Side-chain replacements in a minibinder against Hfq

The target is the RNA-binding protein Hfq.

Target sequence: MSKGQTLQEPFLNALRKERIPVSIYLVNGIKLQGQIDSFDQFVVLLKNTVSQMVYKHAISTIVPSRPVKLAMPEDMQPED

Starting binder sequence: EPGIFMLILWDDNPRIMARKAEEAIRQLRQLYREELAKARSERDRRELRRQFRAALRFLRRELAAARRALQ

Folding the sequences together gives this model.
């Protein structure tokens, strides 16, 4: 598993567990919306009225509807 | 509560990663514009600006790293 996939999995899992609505932006600019139902090494299953299997290679960004504290590896936030 | 949060999905292929970072920067600017228009207080606008600057700095570093890997 690549280094990037290892770091991003806690964010994906938090979005899945908390049922946070997300927008998924594809590298071609297409916007998909729903909740992350599941994911593995290669795909994300996005659920709204239907379920869509979306290849991670096609995804540029995932934008949560509300903040998730584990957002970026370089922006380590001090905790009180 | 206002917030700009993005997760870029990393890719082993630096050409794809550069394209992802470029698209992510475009989406970040659009998201910032939209969230700023909805903000109702200066505190919220300051927080959005801070988040925008941090995210932009991160994405530019990812783009630069991907471009270096293509050399």
């Amino acid at each position: 598993m690549s280094k990037g996939q290892t770091l991003q999995e806690p964010f994906l899992n938090a979005l899945r567990k908390e049922r946070i609505p997300v927008s998924i932006y594809l590298v071609n600019g297409i916007k998909l919306q729903g909740q992350i139902d599941s994911f593995d090494q290669f795909v994300v299953l996005l659920k709204n009225t239907v379920s869509q299997m979306v290849y991670k290679h096609a995804i540029s960004t995932i934008v949560p509807s509300r903040p998730v504290k584990l957002a970026m590896p370089e922006d380590m936030q001090p905790e009180d | 509560e206002p917030g700009i949060f993005m997760l870029i999905l990393w890719d082993d292929n630096p050409r794809i990663m550069a394209r992802k970072a470029e698209e992510a920067i475009r989406q970040l600017r659009q998201l910032y514009r939209e969230e700023l228009a909805k903000a109702r207080s200066e505190r919220d606008r300051r927080e959005l600006r801070r988040q925008f600057r941090a995210a932009l700095r991160f994405l530019r570093r990812e783009l630069a790293a991907a471009r270096r890997a293509l050399q």

All structures and binding outcomes here are computational predictions, and none comes from an assay.

1. Leu9Gln changes a binder loop residue that rests against target Gln8, Lys56 and Ile59 and shares a backbone hydrogen bond with target Ser60. After the replacement, predicted affinity is lower. The variant has no reliable pose, but a polar amide probably suits the nonpolar surface of target Ile59 less well than leucine does. The starting design remains the parent sequence.

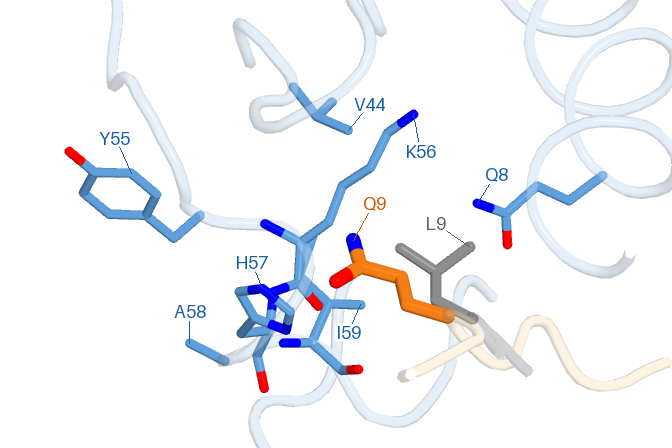
Leu9Gln overlaid on the parent pose near target Gln8, Lys56 and Ile59, with the old side chain gray, the new one orange and target residues blue. These views use one predicted model apiece and draw its polar contacts as dashes; the text follows the consensus of the predictions, so the two can differ.

2. Phe5Leu and Asp11Arg both alter the binder loop, where Phe5 touches target Pro64, Pro67 and Val68 and Asp11 hydrogen-bonds to target His57. The pair seems to diminish predicted affinity and is dropped. The new contacts are uncertain, and either the smaller side chain at position 5 or the reversed charge at 11 could be responsible.

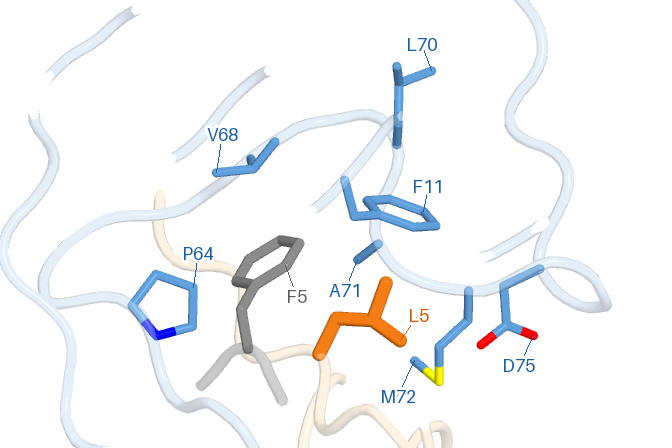
Phe5Leu overlaid on the parent pose near target Phe11, Pro64 and Val68.

3. Ile8Val and Leu9Ala shorten neighboring binder residues, the first lying on target Thr61 and the second among target Gln8, Lys56 and Ile59. With both, the modelled binder appears to bind less tightly, so neither is kept. No dependable pose emerges. Lost nonpolar bulk is a plausible cause, though the two effects cannot be separated.

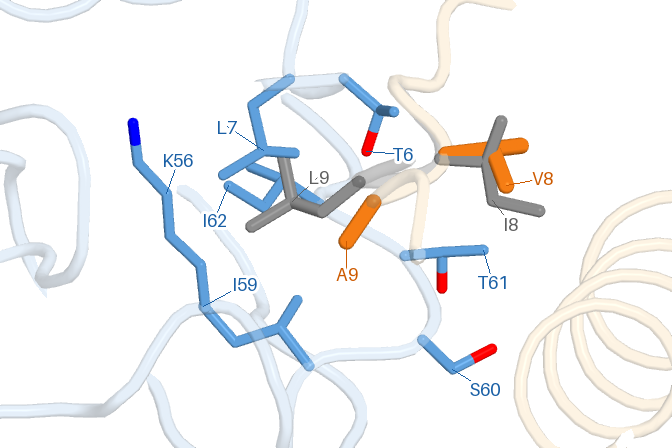
Ile8Val and Leu9Ala with target Lys56, Ile59, Ser60 and Thr61.

4. The Met6Gln variant replaces a binder loop methionine lying across Thr61 and Val63 of a target strand. It is predicted to bind neither more strongly nor more weakly than the parent sequence, which stays. Its placement is uncertain, but glutamine's similar length may make it an adequate substitute.

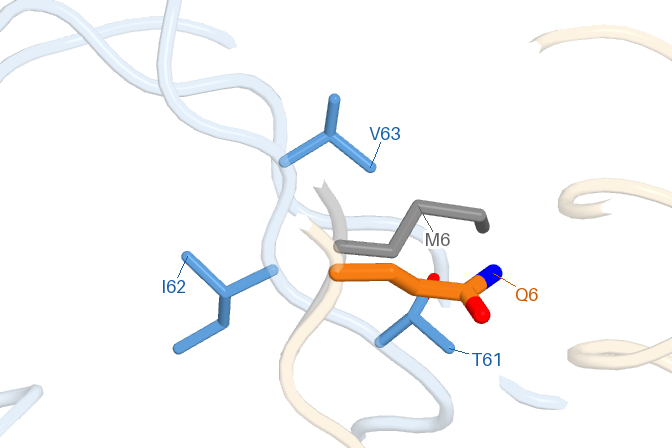
Met6Gln beside target Thr61, Ile62 and Val63.

5. Consider Arg57Val and Phe58Ile, in the binder's second helix, where neither original residue steadily touches the target. They do not appreciably change predicted binding and are not kept. The new residues also make no lasting target contact, which likely explains the tolerance.

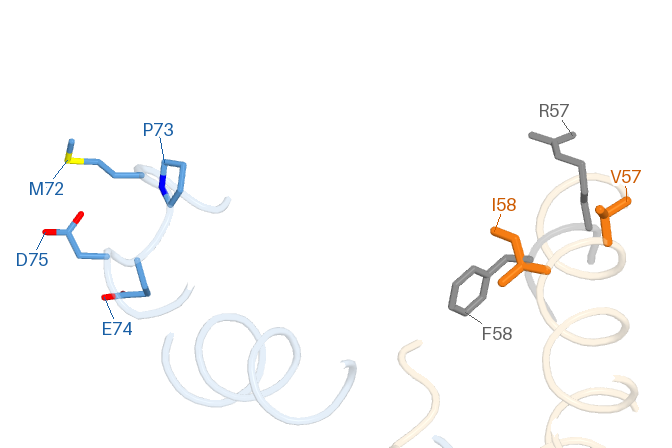
Arg57Val and Phe58Ile with target Met72, Pro73, Glu74 and Asp75.

6. Gly3Asn adds a side chain where the binder loop only grazes target Pro67. After this replacement, computed affinity is about the same, and glycine stays. The asparagine brushes target Pro64, Arg66 and Pro67, probably too lightly to matter.

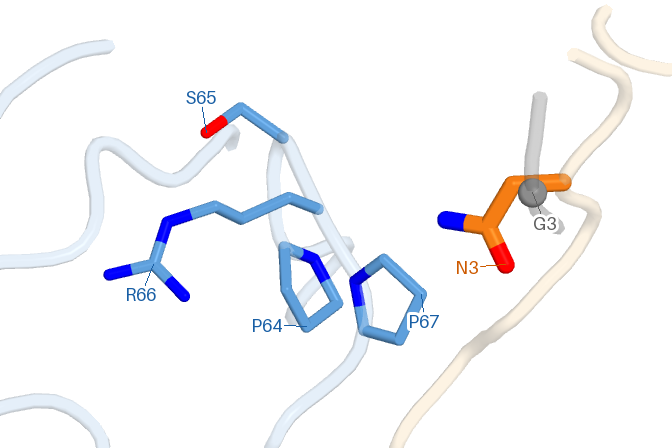
Gly3Asn near target Pro64, Arg66 and Pro67.

7. Asp11Tyr replaces the binder aspartate that leans on and hydrogen-bonds to His57, in a target helix. It seems to diminish modelled affinity and is set aside. There is no trustworthy pose, but the single replacement suggests that a bulky phenol cannot stand in for a carboxylate next to this histidine.

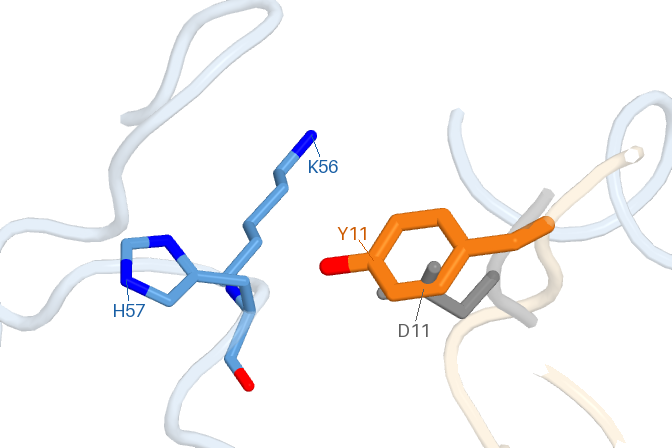
Asp11Tyr beside target Lys56 and His57.

8. Leu9Asn changes the binder leucine that meets target Gln8, Lys56 and Ile59, while Ala55Trp enlarges a second-helix residue with no regular target contact. With both, the binder is predicted to bind less tightly, and the parent sequence stands. The pose is unresolved. A polar residue at position 9 is the likely problem, as in variant 1, although the tryptophan may contribute.

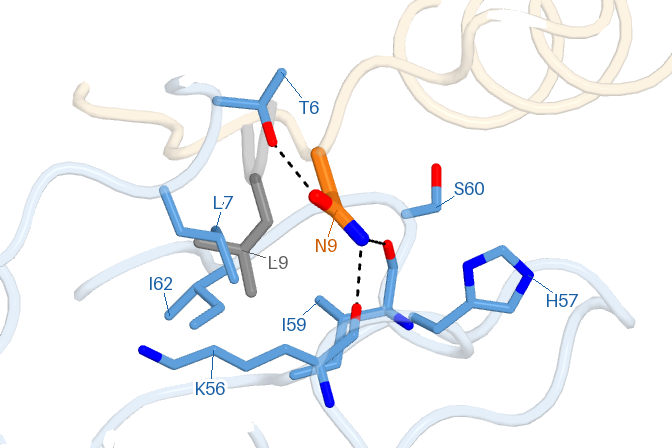
Leu9Asn with target Lys56, Ile59, Ser60 and Ile62.

9. The variant combining Ile8Phe and Asp11Glu alters the binder's contact with target Thr61 and its hydrogen-bond partner for target His57. In the prediction it binds about as well as the parent sequence, and it is not adopted. Binder Phe8 skims target Ser60 and Thr61, Glu11 touches target His57 without the hydrogen bond, and binder Arg19 now reaches target Val27. Small gains may offset small losses, and retaining the negative charge may help.

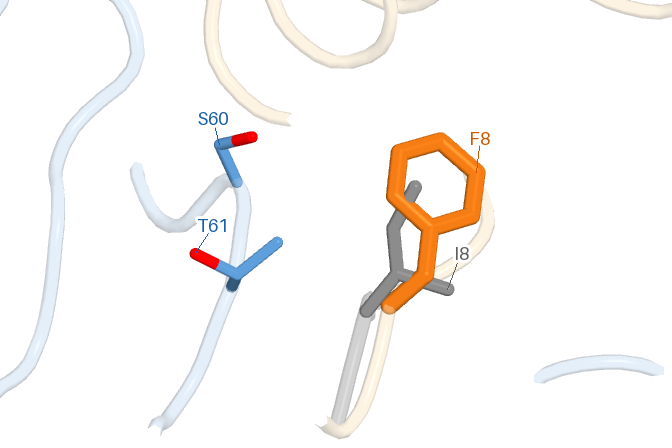
Ile8Phe beside target Ser60 and Thr61.

10. Consider Ile8Leu and Leu9Ile, which exchange isomers at binder position 8, on target Thr61, and position 9, on target Gln8, Lys56 and Ile59. Together they help predicted binding, and this variant becomes the parent sequence. Binder Leu8 makes only glancing contacts. Ile9 keeps the backbone hydrogen bond to target Ser60 and sits against target Lys56, Ile59 and now Ile62. Its β-branched shape may suit pairing with the target strand, though neither replacement is tested alone.

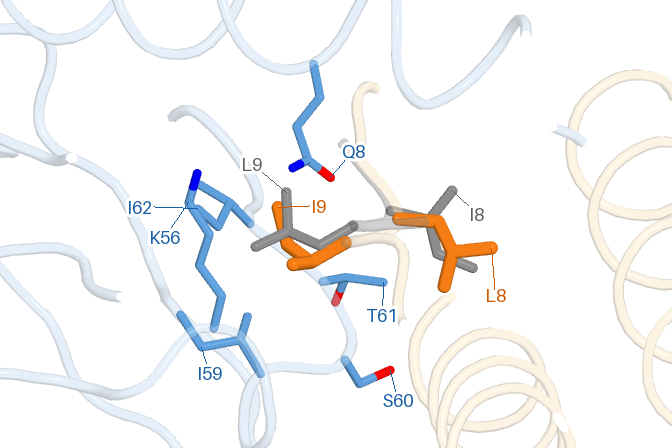
Ile8Leu and Leu9Ile with target Lys56, Ile59, Ser60, Thr61 and Ile62.

11. Leu7Ser comes with Glu23Tyr. Binder Leu7 nestles against Gln8, Phe11 and Leu12 of a target helix and pairs its backbone with target Ile62, while Glu23, in the binder's first helix, touches target Ser60. After these replacements, predicted affinity is far lower, and both are discarded. No reliable pose results. Removing leucine from a hydrophobic patch is a likely cost, and tyrosine may add crowding.

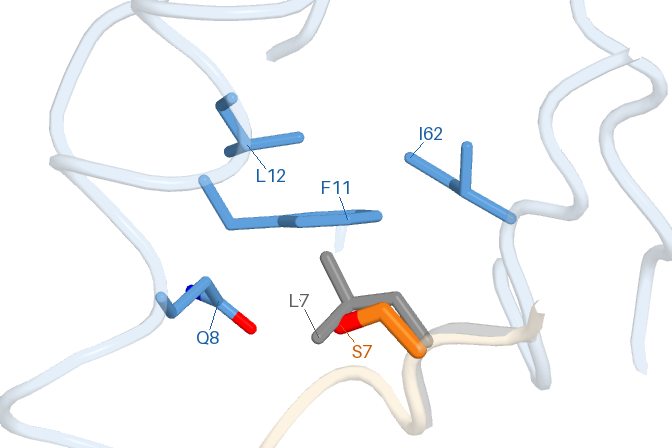
Leu7Ser with target Gln8, Phe11, Leu12 and Ile62.

12. Leu8Thr and Trp10Asn make the binder loop more polar. In the parent sequence, Leu8 grazes target Gln8, Ser60 and Thr61, and Trp10 lies on target Met1 and Gln5. The pair seems to diminish computed affinity sharply and is not kept. The variant cannot be placed with confidence, but the loss of nonpolar surface at either position could be the cause.

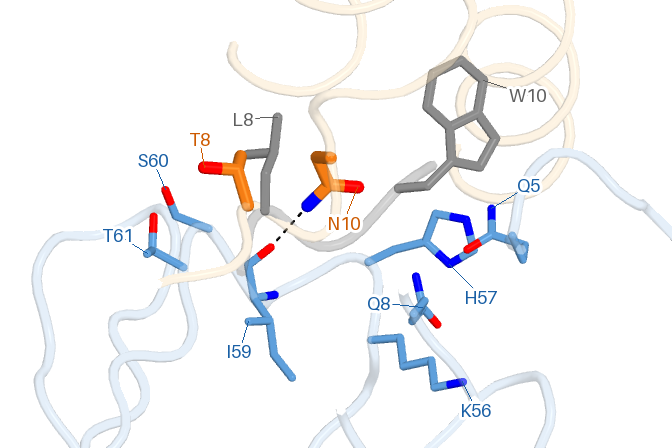
Leu8Thr and Trp10Asn with target Gln5, Gln8, Ser60 and Thr61.

13. Phe5Gln replaces the binder ring that currently rests on target Pro64 and Pro67. With it, the modelled binder appears to bind more tightly, and it becomes the parent sequence. The glutamine keeps both proline contacts, adds target Phe11 and Val68, and hydrogen-bonds to the backbone of that valine. This bond, which a phenylalanine side chain cannot make, probably accounts for the gain.

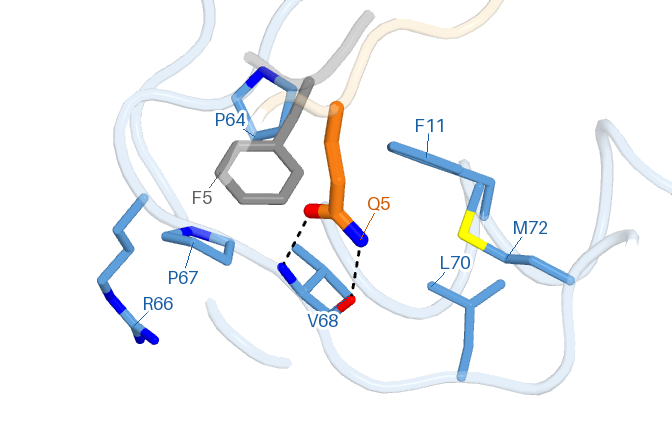
Phe5Gln among target Phe11, Pro64, Pro67 and Val68.

14. The Leu31Ala variant trims a residue of the binder's first helix that only just reaches target Val63. It is the weaker binder in the prediction, so leucine stays. Ala31 has no steady target contact, and binder Ile16 takes over from Lys20 against target His57. So light a lost contact hardly explains the result; the leucine may also help position the helix.

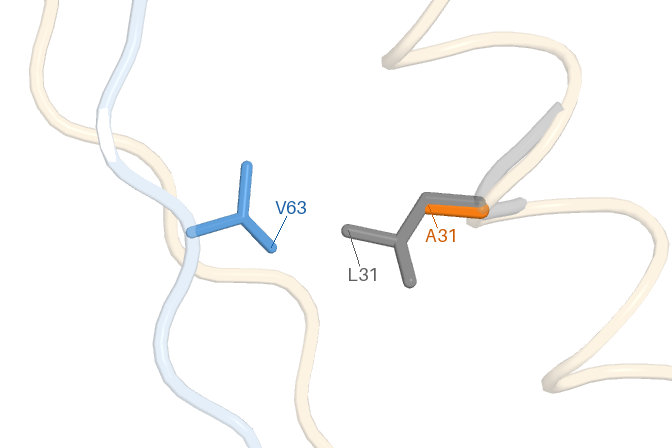
Leu31Ala near target Val63.

15. Consider Trp10Pro and Glu23Val, at binder positions that in the current parent sequence touch target Ser2 and Ser60, respectively. They help predicted binding, and both are carried forward. Pro10 meets target Met1 and Gln5, and Val23 touches target Val27 as well as Ser60. Binder Leu8, Ile16 and Arg19 gain contacts with target Thr61, His57 and Val27, respectively, while binder Met6, Ile9 and Lys20 lose theirs with target Thr61, Ile62 and His57. Proline may stiffen the loop and valine may offer target Val27 a compact nonpolar partner, but the credit cannot be divided.

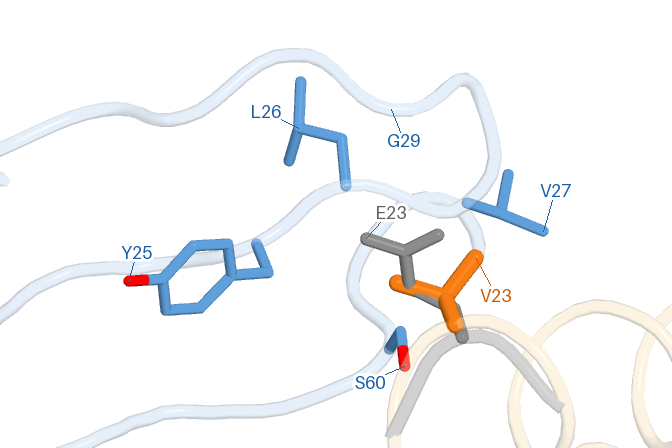
Glu23Val with target Tyr25, Val27 and Ser60.

16. Gln5Tyr replaces the binder glutamine that touches target Phe11, Pro64, Pro67 and Val68 and bonds to the Val68 backbone. After the replacement, predicted affinity is lower, and glutamine is retained. The pose shifts, and tyrosine reaches target Lys69 and Leu70 but gives up Phe11 and the hydrogen bond. Binder Met6 also replaces Leu8 on target Thr61. The longer reach apparently does not repay the lost interactions.

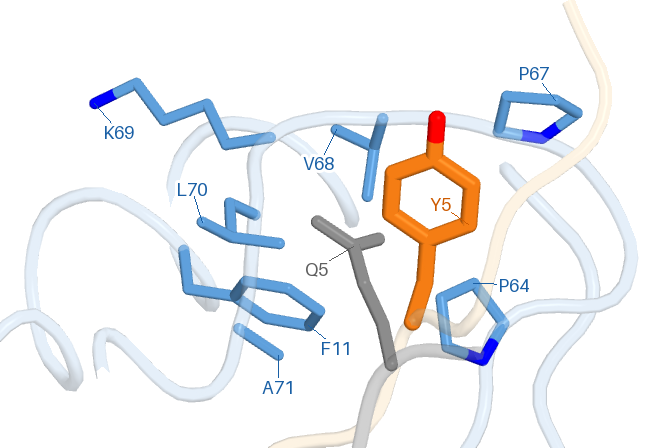
Gln5Tyr with target Phe11, Pro67, Val68, Lys69 and Leu70.

17. Gln5Phe removes the same hydrogen-bonding binder glutamine, and Ala24His enlarges a first-helix residue that skims target Ser60 and Thr61. The pair seems to diminish modelled affinity, so the parent sequence stands. Binder Phe5 holds only target Pro67. His24 hydrogen-bonds to target Thr61 and makes a backbone hydrogen bond with Ser60, while binder Met6 again displaces Leu8 on Thr61. Given variant 13, losing glutamine probably outweighs anything histidine adds, though histidine's own effect is unknown.

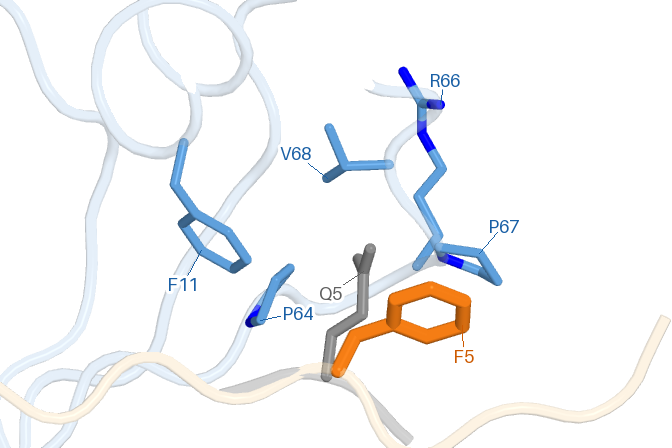
Gln5Phe with target Phe11, Pro64, Pro67 and Val68.

18. Gly3Val replaces the binder glycine that lightly brushes target Pro67. With it, the binder is predicted to bind about as tightly, and glycine stays. Valine makes firmer contact with that proline, but as with asparagine, this peripheral position seems to contribute little.

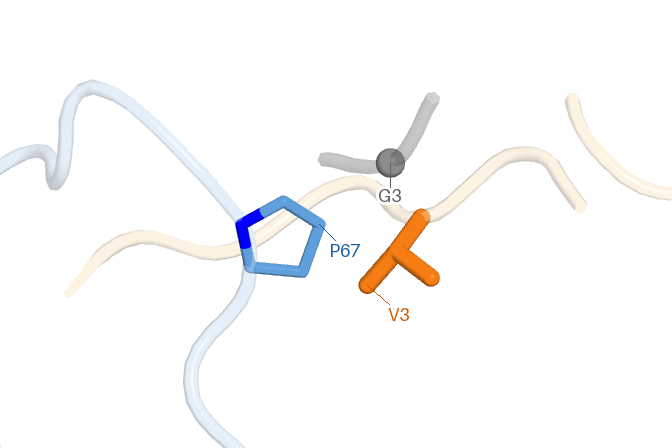
Gly3Val beside target Pro67.

The best design overall is variant 15, which carries Phe5Gln, Ile8Leu, Leu9Ile, Trp10Pro and Glu23Val. It ranks far above the starting design in predicted binding, and its interface is modelled with confidence.

Final binder sequence: EPGIQMLLIPDDNPRIMARKAEVAIRQLRQLYREELAKARSERDRRELRRQFRAALRFLRRELAAARRALQ

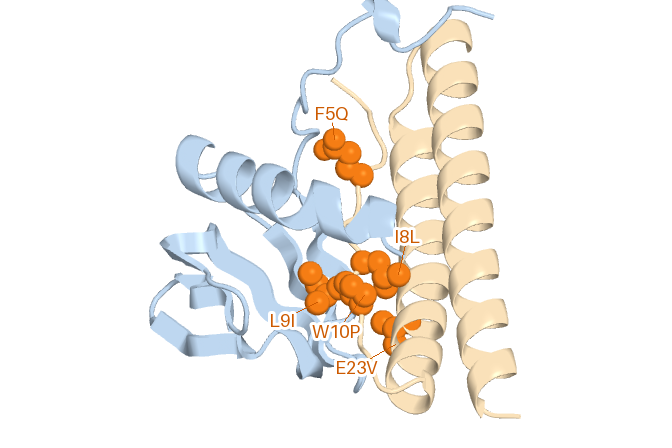
The final complex, with Hfq pale blue, the binder pale orange and the side chains that differ from the start as orange spheres.

Against Hfq, the predictions favor a binder loop that pairs its backbone with target Ile62 and Ser60 through positions 7 and 9. Both favor substantial aliphatic side chains: leucine at 7 against target Phe11 and Leu12, and isoleucine at 9 against target Lys56 and Ile59. Polar anchors flank them, with binder Gln5 bonding to the target Val68 backbone and binder Asp11 to target His57. Binder Leu8, Pro10 and Val23 add nonpolar contact, although their support, like that for Leu7 and Ile9, comes from paired replacements. In the binder's first helix, the untested Lys20 bonds to the backbone of target Lys56, His57 and Ile59, and Leu31 is preferred to alanine.

The predictions argue against polar residues at binder position 9, aromatic rings at 5 and tyrosine at 11. Paired replacements also caution against alanine at 9, arginine at 11 and, most strongly, Leu7Ser with Glu23Tyr or Leu8Thr with Trp10Asn. The replacements tried at binder positions 3, 6, 57 and 58 offer no predicted gain.